User: The target is uracil phosphoribosyltransferase: MAQVFVSDHPLVQHKLTLLRDVNTEPKRFRELLKEITWLLLYEATKDLKVEEWPVTSPMGSTVGRKLTEEIAFCPILRAGLGMIDPALELIPGAQIWHIGIYRDHETLQPIEYYTSLPKKATAQVAIILDPMLATGGSAVAAVDLLKRIGVPRIKFVGMIAAPEGLERLHQIHPDVDVYVASVDEYLTPEPQKPGDPPAGYIVPGLGDAGDRQFGTK
The starting minibinder is: QSEAERELRLILDKAIDKFERKVDDIDDDKDFSDLYVEIFDEFIDEIIDVLIESGGENSEDIKEYVRELMDELEETFEEMKEKLEEKKKQ

Predicted complex (target, then binder):
């Protein structure tokens, strides 16, 4: 599928397996998250525009290539914070636009509480960073905000996605390319009995990425 | 200033104080990034708790105040990052 990239790279799959492992401690979880982000961003940036640029090495002159577009990385708070460091290692001059969204307990709608978006886009490519694309609600809301300021090309990079969230995202925003290490099986349904897991968790998943990063469960 | 705004200010002051106390022990970029993520994550978590306790009510005044507090934290982070970069050049 042209709009969803699922990495089959052995290192990505190896690291994803460790990321899922319930015994992986928070420090290692954060390291794995950074490592997988780096490898997925390699793929997500393959179509960036370049221009010819003369360069002189110690051995002589040649014509190289340099990026021509401004790039923004857009972490969805809070779980997306752990993906910033590798993004800036790859593109040090990139802008960071934080997107703060939480779910209203009564309406279940996403509520924006913070953004650091400019009034009009100052980047031609925005890459949304969130370890998980579950229901798609946060991803849709983030894309809505970015399109409102006029970003012409928007991508999503995460660790795992649910089929339901991908479907929702692409029904509303069919132009957003998604880069993940896995598309998992399903989202947990509404609990029917005591002991059922809460709704909206990706299965097999990795748990709550924010809690896993920081040890808050 | 509302009660919610007062609580939000206290959360920021705690985050900045923690950041300033810990940054003196930082001598490389990896440890600085880890501290930033820790501080910002804790700050976000507490801010969301206040927003939820206010009944999910998001007046434009409260949203604008949260933006101001987030900007203050980001400015503090950038100042400390610049100091670290200047120290490395010397």

Reply: All structures and changes in binding discussed here are predictions, not measurements.

User: Briefly, what is the predicted effect of D45Q/I52Y on binding?

Reply: Essentially none. In the binder's second helix, Asp45 forms a salt bridge with the target's Arg78, which Gln45 reduces to a hydrogen bond. Tyr52 keeps the contact Ile52 has with the target's Tyr102, reaches His105 and hydrogen-bonds to the Arg103 backbone. Loss and gain may cancel. The starting design remains the baseline.

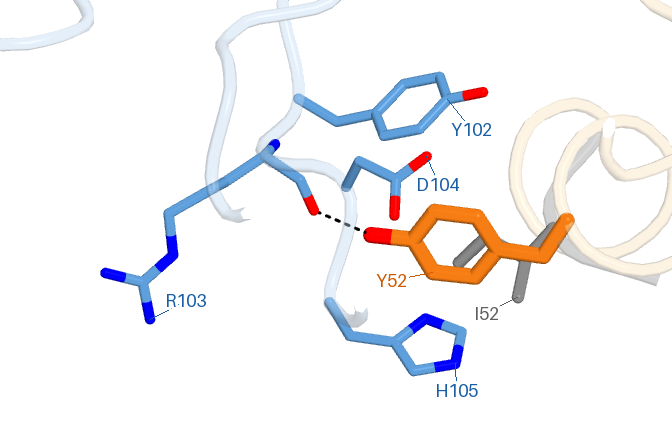
I52Y, with the old side chain in gray, the new one in orange, and the target's Tyr102, Arg103, Asp104 and His105 in blue. Here and below, any dashes link polar atoms that lie close in one sampled model; the discussion ignores those that don't recur across predictions.

User: Is the D45L/G56R variant predicted to outperform the baseline?

Reply: No, they perform alike. Leu45 rests against the target's Arg78 without a salt bridge, and Arg56, replacing a loop glycine that only grazes the target, finds no lasting partner. The binder's Glu57 gains contact with the target's Ile111, while its Leu51 leaves Tyr102 and its Arg67 loses a hydrogen bond. Neither replacement is kept.

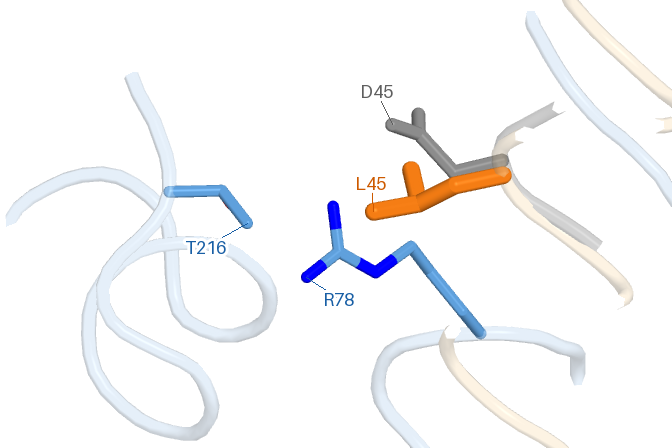
D45L beside the target's Arg78 and Thr216.

User: Compared with the baseline, does the R67K version have improved predicted binding?

Reply: No, it is on a par, so Arg67 stays. From the binder's third helix, arginine lies against the target's Tyr114 and hydrogen-bonds to the Thr115 backbone. The shorter lysine keeps only the tyrosine contact, suggesting that the hydrogen bond contributes little.

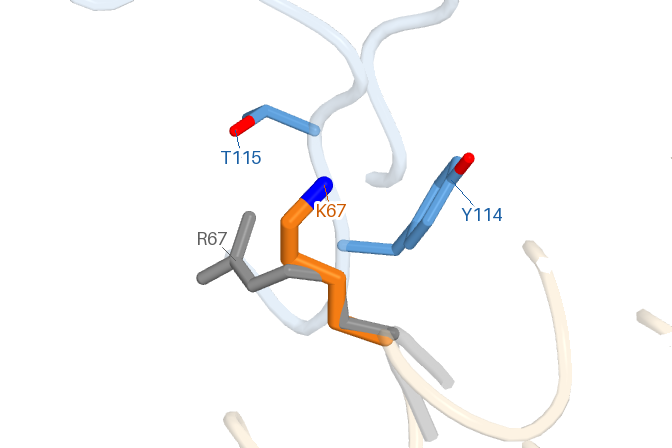
R67K with the target's Tyr114 and Thr115.

User: What does I48L/D71N do to predicted binding?

Reply: It has no real effect. Leu48, like the isoleucine, sits against Tyr102 and Tyr113 on the target's strands, and binder position 71 only brushes Tyr114 as either aspartate or asparagine. The binder's Arg67 again loses its hydrogen bond. These conservative replacements are not carried forward.

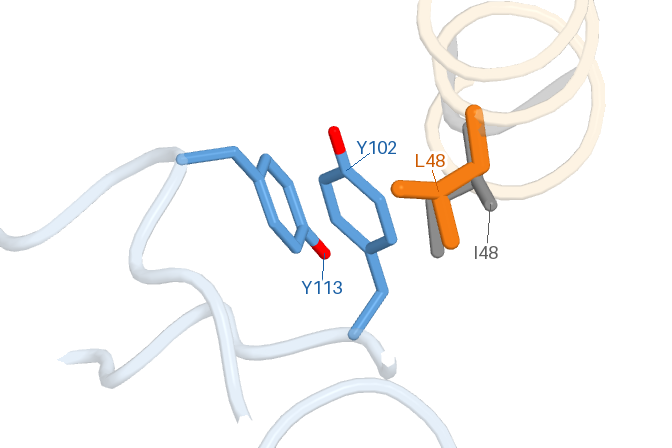
I48L next to the target's Tyr102 and Tyr113.

User: Does the V37L variant beat the baseline in the predictions?

Reply: Yes, it outperforms it. Val37, in the binder's second helix, touches the target's Phe214. Leucine is one carbon longer and reaches Leu81 as well, probably burying more of the hydrophobic surface these helical target residues present. V37L joins the baseline.

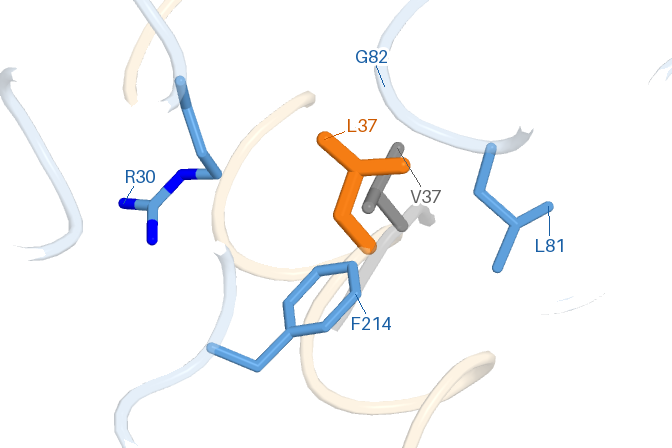
V37L among the target's Arg30, Leu81, Gly82 and Phe214.

User: Against that baseline, is binding expected to improve with D41R/K63G?

Reply: No, it is expected to decline sharply, and both replacements are dropped. The binder's Asp41 pairs with the target's Arg78 and touches Phe214, while its Lys63 only skims Glu112 and Tyr113. The variant has no reliable modelled placement, so there are no new contacts to read. Arginine facing Arg78 could be repelled, and glycine could loosen the third helix, but this step cannot separate the two.

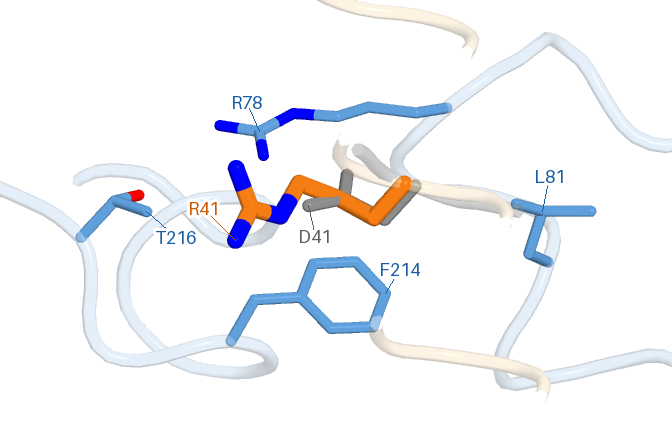
D41R with the target's Arg78, Leu81, Phe214 and Thr216.

User: In short, how does K63D alone affect predicted binding?

Reply: It impairs it, so Lys63 stays. Again the binder cannot be placed with confidence. Aspartate would put a negative charge near the target's Glu112, but the lysine makes so little contact that the cause remains uncertain.

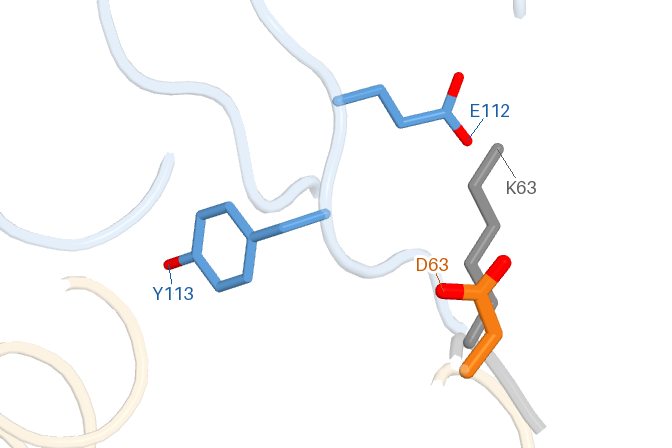
K63D near the target's Glu112 and Tyr113.

User: Is the D34E variant predicted to do better than the baseline?

Reply: No, they perform about equally. The binder's Asp34 forms salt bridges with the target's Lys27 and Arg30, whereas the longer glutamate hardly meets them. The binder's Ser33 also loses its hydrogen bond to the target's Asp85, while its Ile52 picks up His105. These polar contacts seem dispensable, though Asp34 is retained.

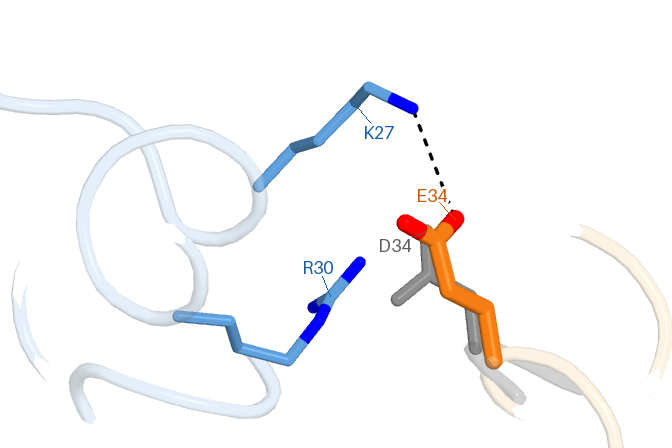
D34E facing the target's Lys27 and Arg30.

User: Relative to the baseline, does I48V/L51N improve predicted binding?

Reply: No, it stays level, and the baseline stands. The smaller Val48 still touches the target's Tyr102 and Tyr113. Binder position 51 trades leucine's contact with Tyr113 for an asparagine that lies against Tyr102 and hydrogen-bonds to it. Tyrosine offers both a ring and a hydroxyl, which may explain why a polar neighbor is tolerated.

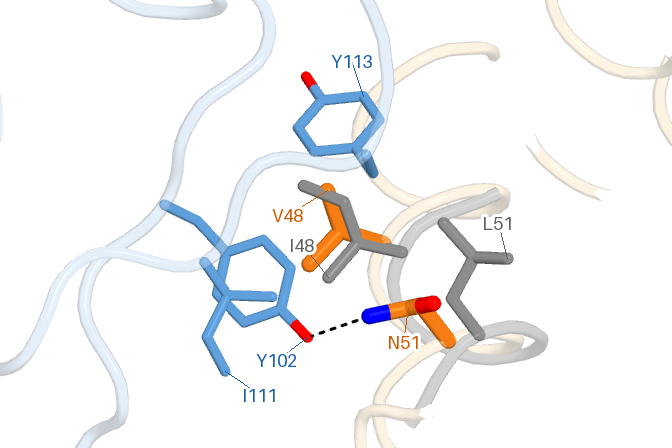
I48V/L51N with the target's Tyr102, Ile111 and Tyr113.

User: What is the prediction for I48E/M70F and binding?

Reply: The pair improves it and enters the baseline. Glu48 gives up isoleucine's contact with the target's Tyr102 but stays against Tyr113 and hydrogen-bonds to it. In the third helix, Met70 touches only the target's Tyr114, while Phe70 also reaches Leu77 and Tyr113. The binder's Ile44 and Ile47 gain contacts with Leu81 and Tyr113, respectively. The broad aromatic ring and the hydrogen bond are both plausible causes, and neither is tested alone.

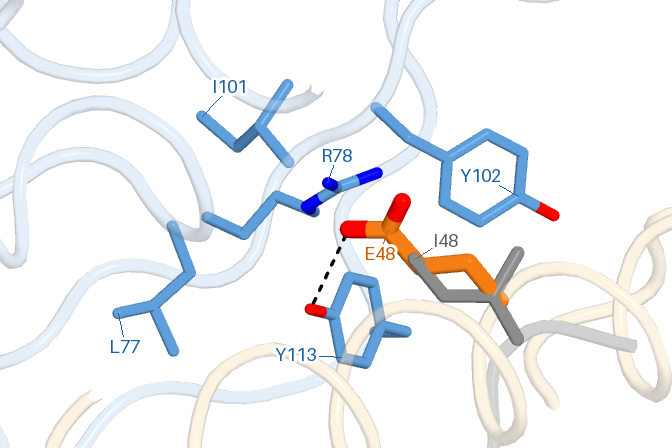
I48E among the target's Leu77, Arg78, Ile101, Tyr102 and Tyr113.

User: Should the K63R variant outperform this baseline?

Reply: No, it is predicted to underperform, and Lys63 stays. Arginine settles against the target's Tyr113, which lysine merely grazes, and the binder's Asn58 gains contact with Ile111. The added contacts do not explain the decline. Since arginine keeps the positive charge, charge alone cannot account for the preference for lysine.

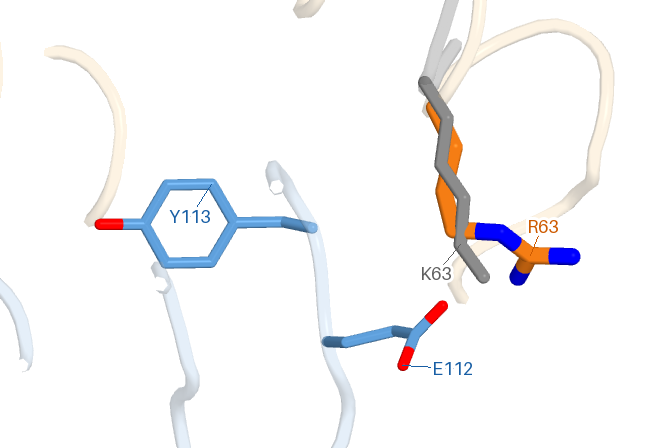
K63R beside the target's Glu112 and Tyr113.

User: Compared with the baseline, does the D41M version have better predicted binding?

Reply: Yes, it improves greatly, and D41M is carried forward. Methionine gives up aspartate's salt bridge with the target's Arg78, yet still lies against Arg78 and Phe214 and extends to Leu81, Gly210 and Gln213. The binder's Leu37 now meets Gly82, and its Glu38 meets Phe214. Meanwhile, its Asp45 loses its own salt bridge to Arg78, and its Ile44 and Ile47 lose their recent gains. The site appears to be a largely nonpolar pocket, better filled by a flexible hydrophobic chain than by a charged one. That would also fit the poor result with D41R/K63G.

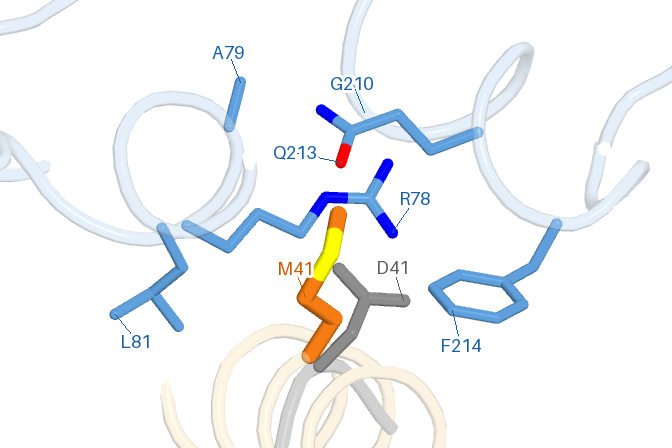
D41M surrounded by the target's Arg78, Ala79, Leu81, Gly210, Gln213 and Phe214.

User: Briefly, what does F40L do to predicted binding?

Reply: It has no clear effect. Phe40, in the binder's second helix, spans the target's Leu81 and His98, while leucine reaches only Leu81. The histidine contact seems to add little, but the baseline keeps Phe40.

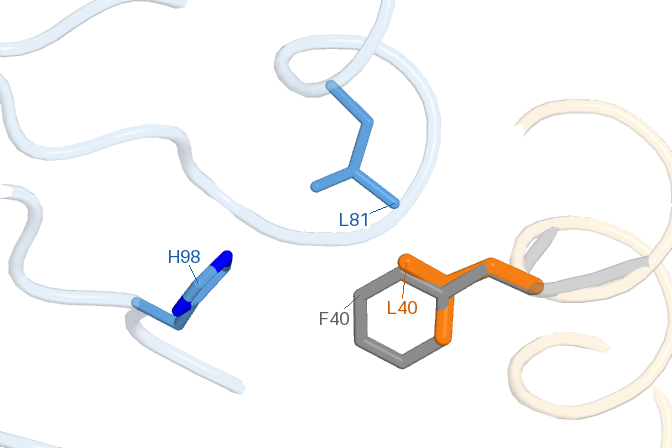
F40L with the target's Leu81 and His98.

User: Is the Y36K/N58L variant predicted to outperform the baseline?

Reply: Yes, it does better, and both replacements are kept. Binder position 36 has no stable contact with the target as either tyrosine or lysine. In the loop between the second and third helices, Asn58 hydrogen-bonds to the target's Tyr102, whereas Leu58 nestles against Ile111 and Tyr113. The binder's Arg67 also regains contact with Tyr114. Covering that nonpolar strand surface is a plausible reason, but an indirect effect of Lys36 cannot be excluded.

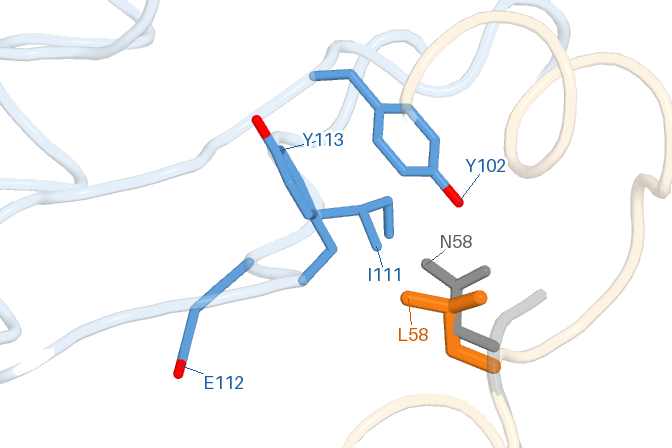
N58L near the target's Tyr102, Ile111, Glu112 and Tyr113.

User: Against this baseline, is binding expected to improve with Q1M?

Reply: No, it is on a par. Neither glutamine nor methionine at the binder's N-terminus makes a lasting contact with the target, so Gln1 stays.

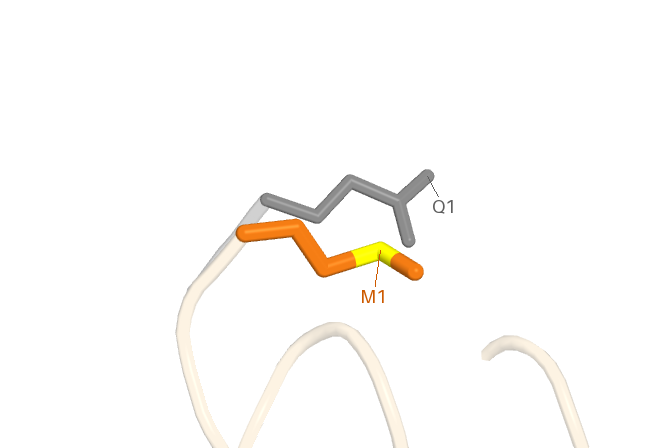
Q1M, with no target residue close enough to be drawn.

User: Which design comes out best overall?

Reply: The one carrying Y36K/V37L/D41M/I48E/N58L/M70F. It is predicted to bind far better than the starting design, with a confidently modelled interface.

Its sequence is: QSEAERELRLILDKAIDKFERKVDDIDDDKDFSDLKLEIFMEFIDEIEDVLIESGGELSEDIKEYVRELFDELEETFEEMKEKLEEKKKQ

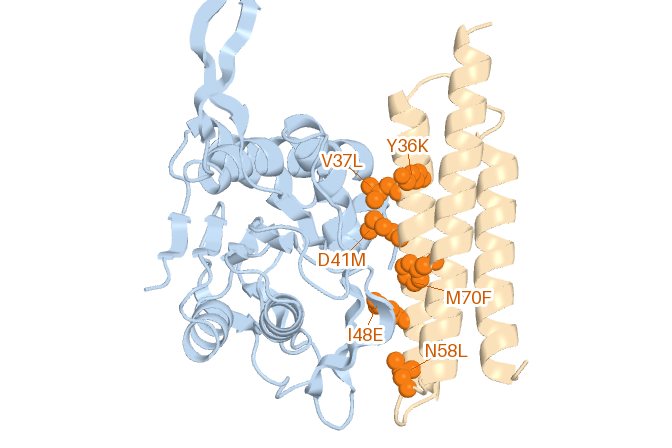
The whole final complex, with the target in pale blue, the binder in pale orange and the side chains that differ from the start as orange spheres.

User: What does this target want from a binder?

Reply: The predictions favor hydrophobic coverage of two neighboring surfaces. On the target's helical patch around Arg78, Leu81 and Phe214, they favor methionine at binder position 41 and leucine at 37, the gains traceable to single replacements. Phe40 and Ile44 pack alongside, and leucine also serves at 40.

On the target's strands, around Ile111, Tyr113 and Tyr114, they favor an aromatic ring at binder position 70 together with a hydrogen-bonding glutamate at 48, and leucine at 58 together with Lys36. Within each pair, the credit is unresolved.

The binder's salt bridges from Asp34 and Asp45 and the hydrogen bond from Arg67 appear expendable, and extra contacts do not always help. The predictions argue against replacing Lys63 with aspartate or arginine, and against combining glycine there with arginine at 41, where an uncharged, flexible side chain fares best.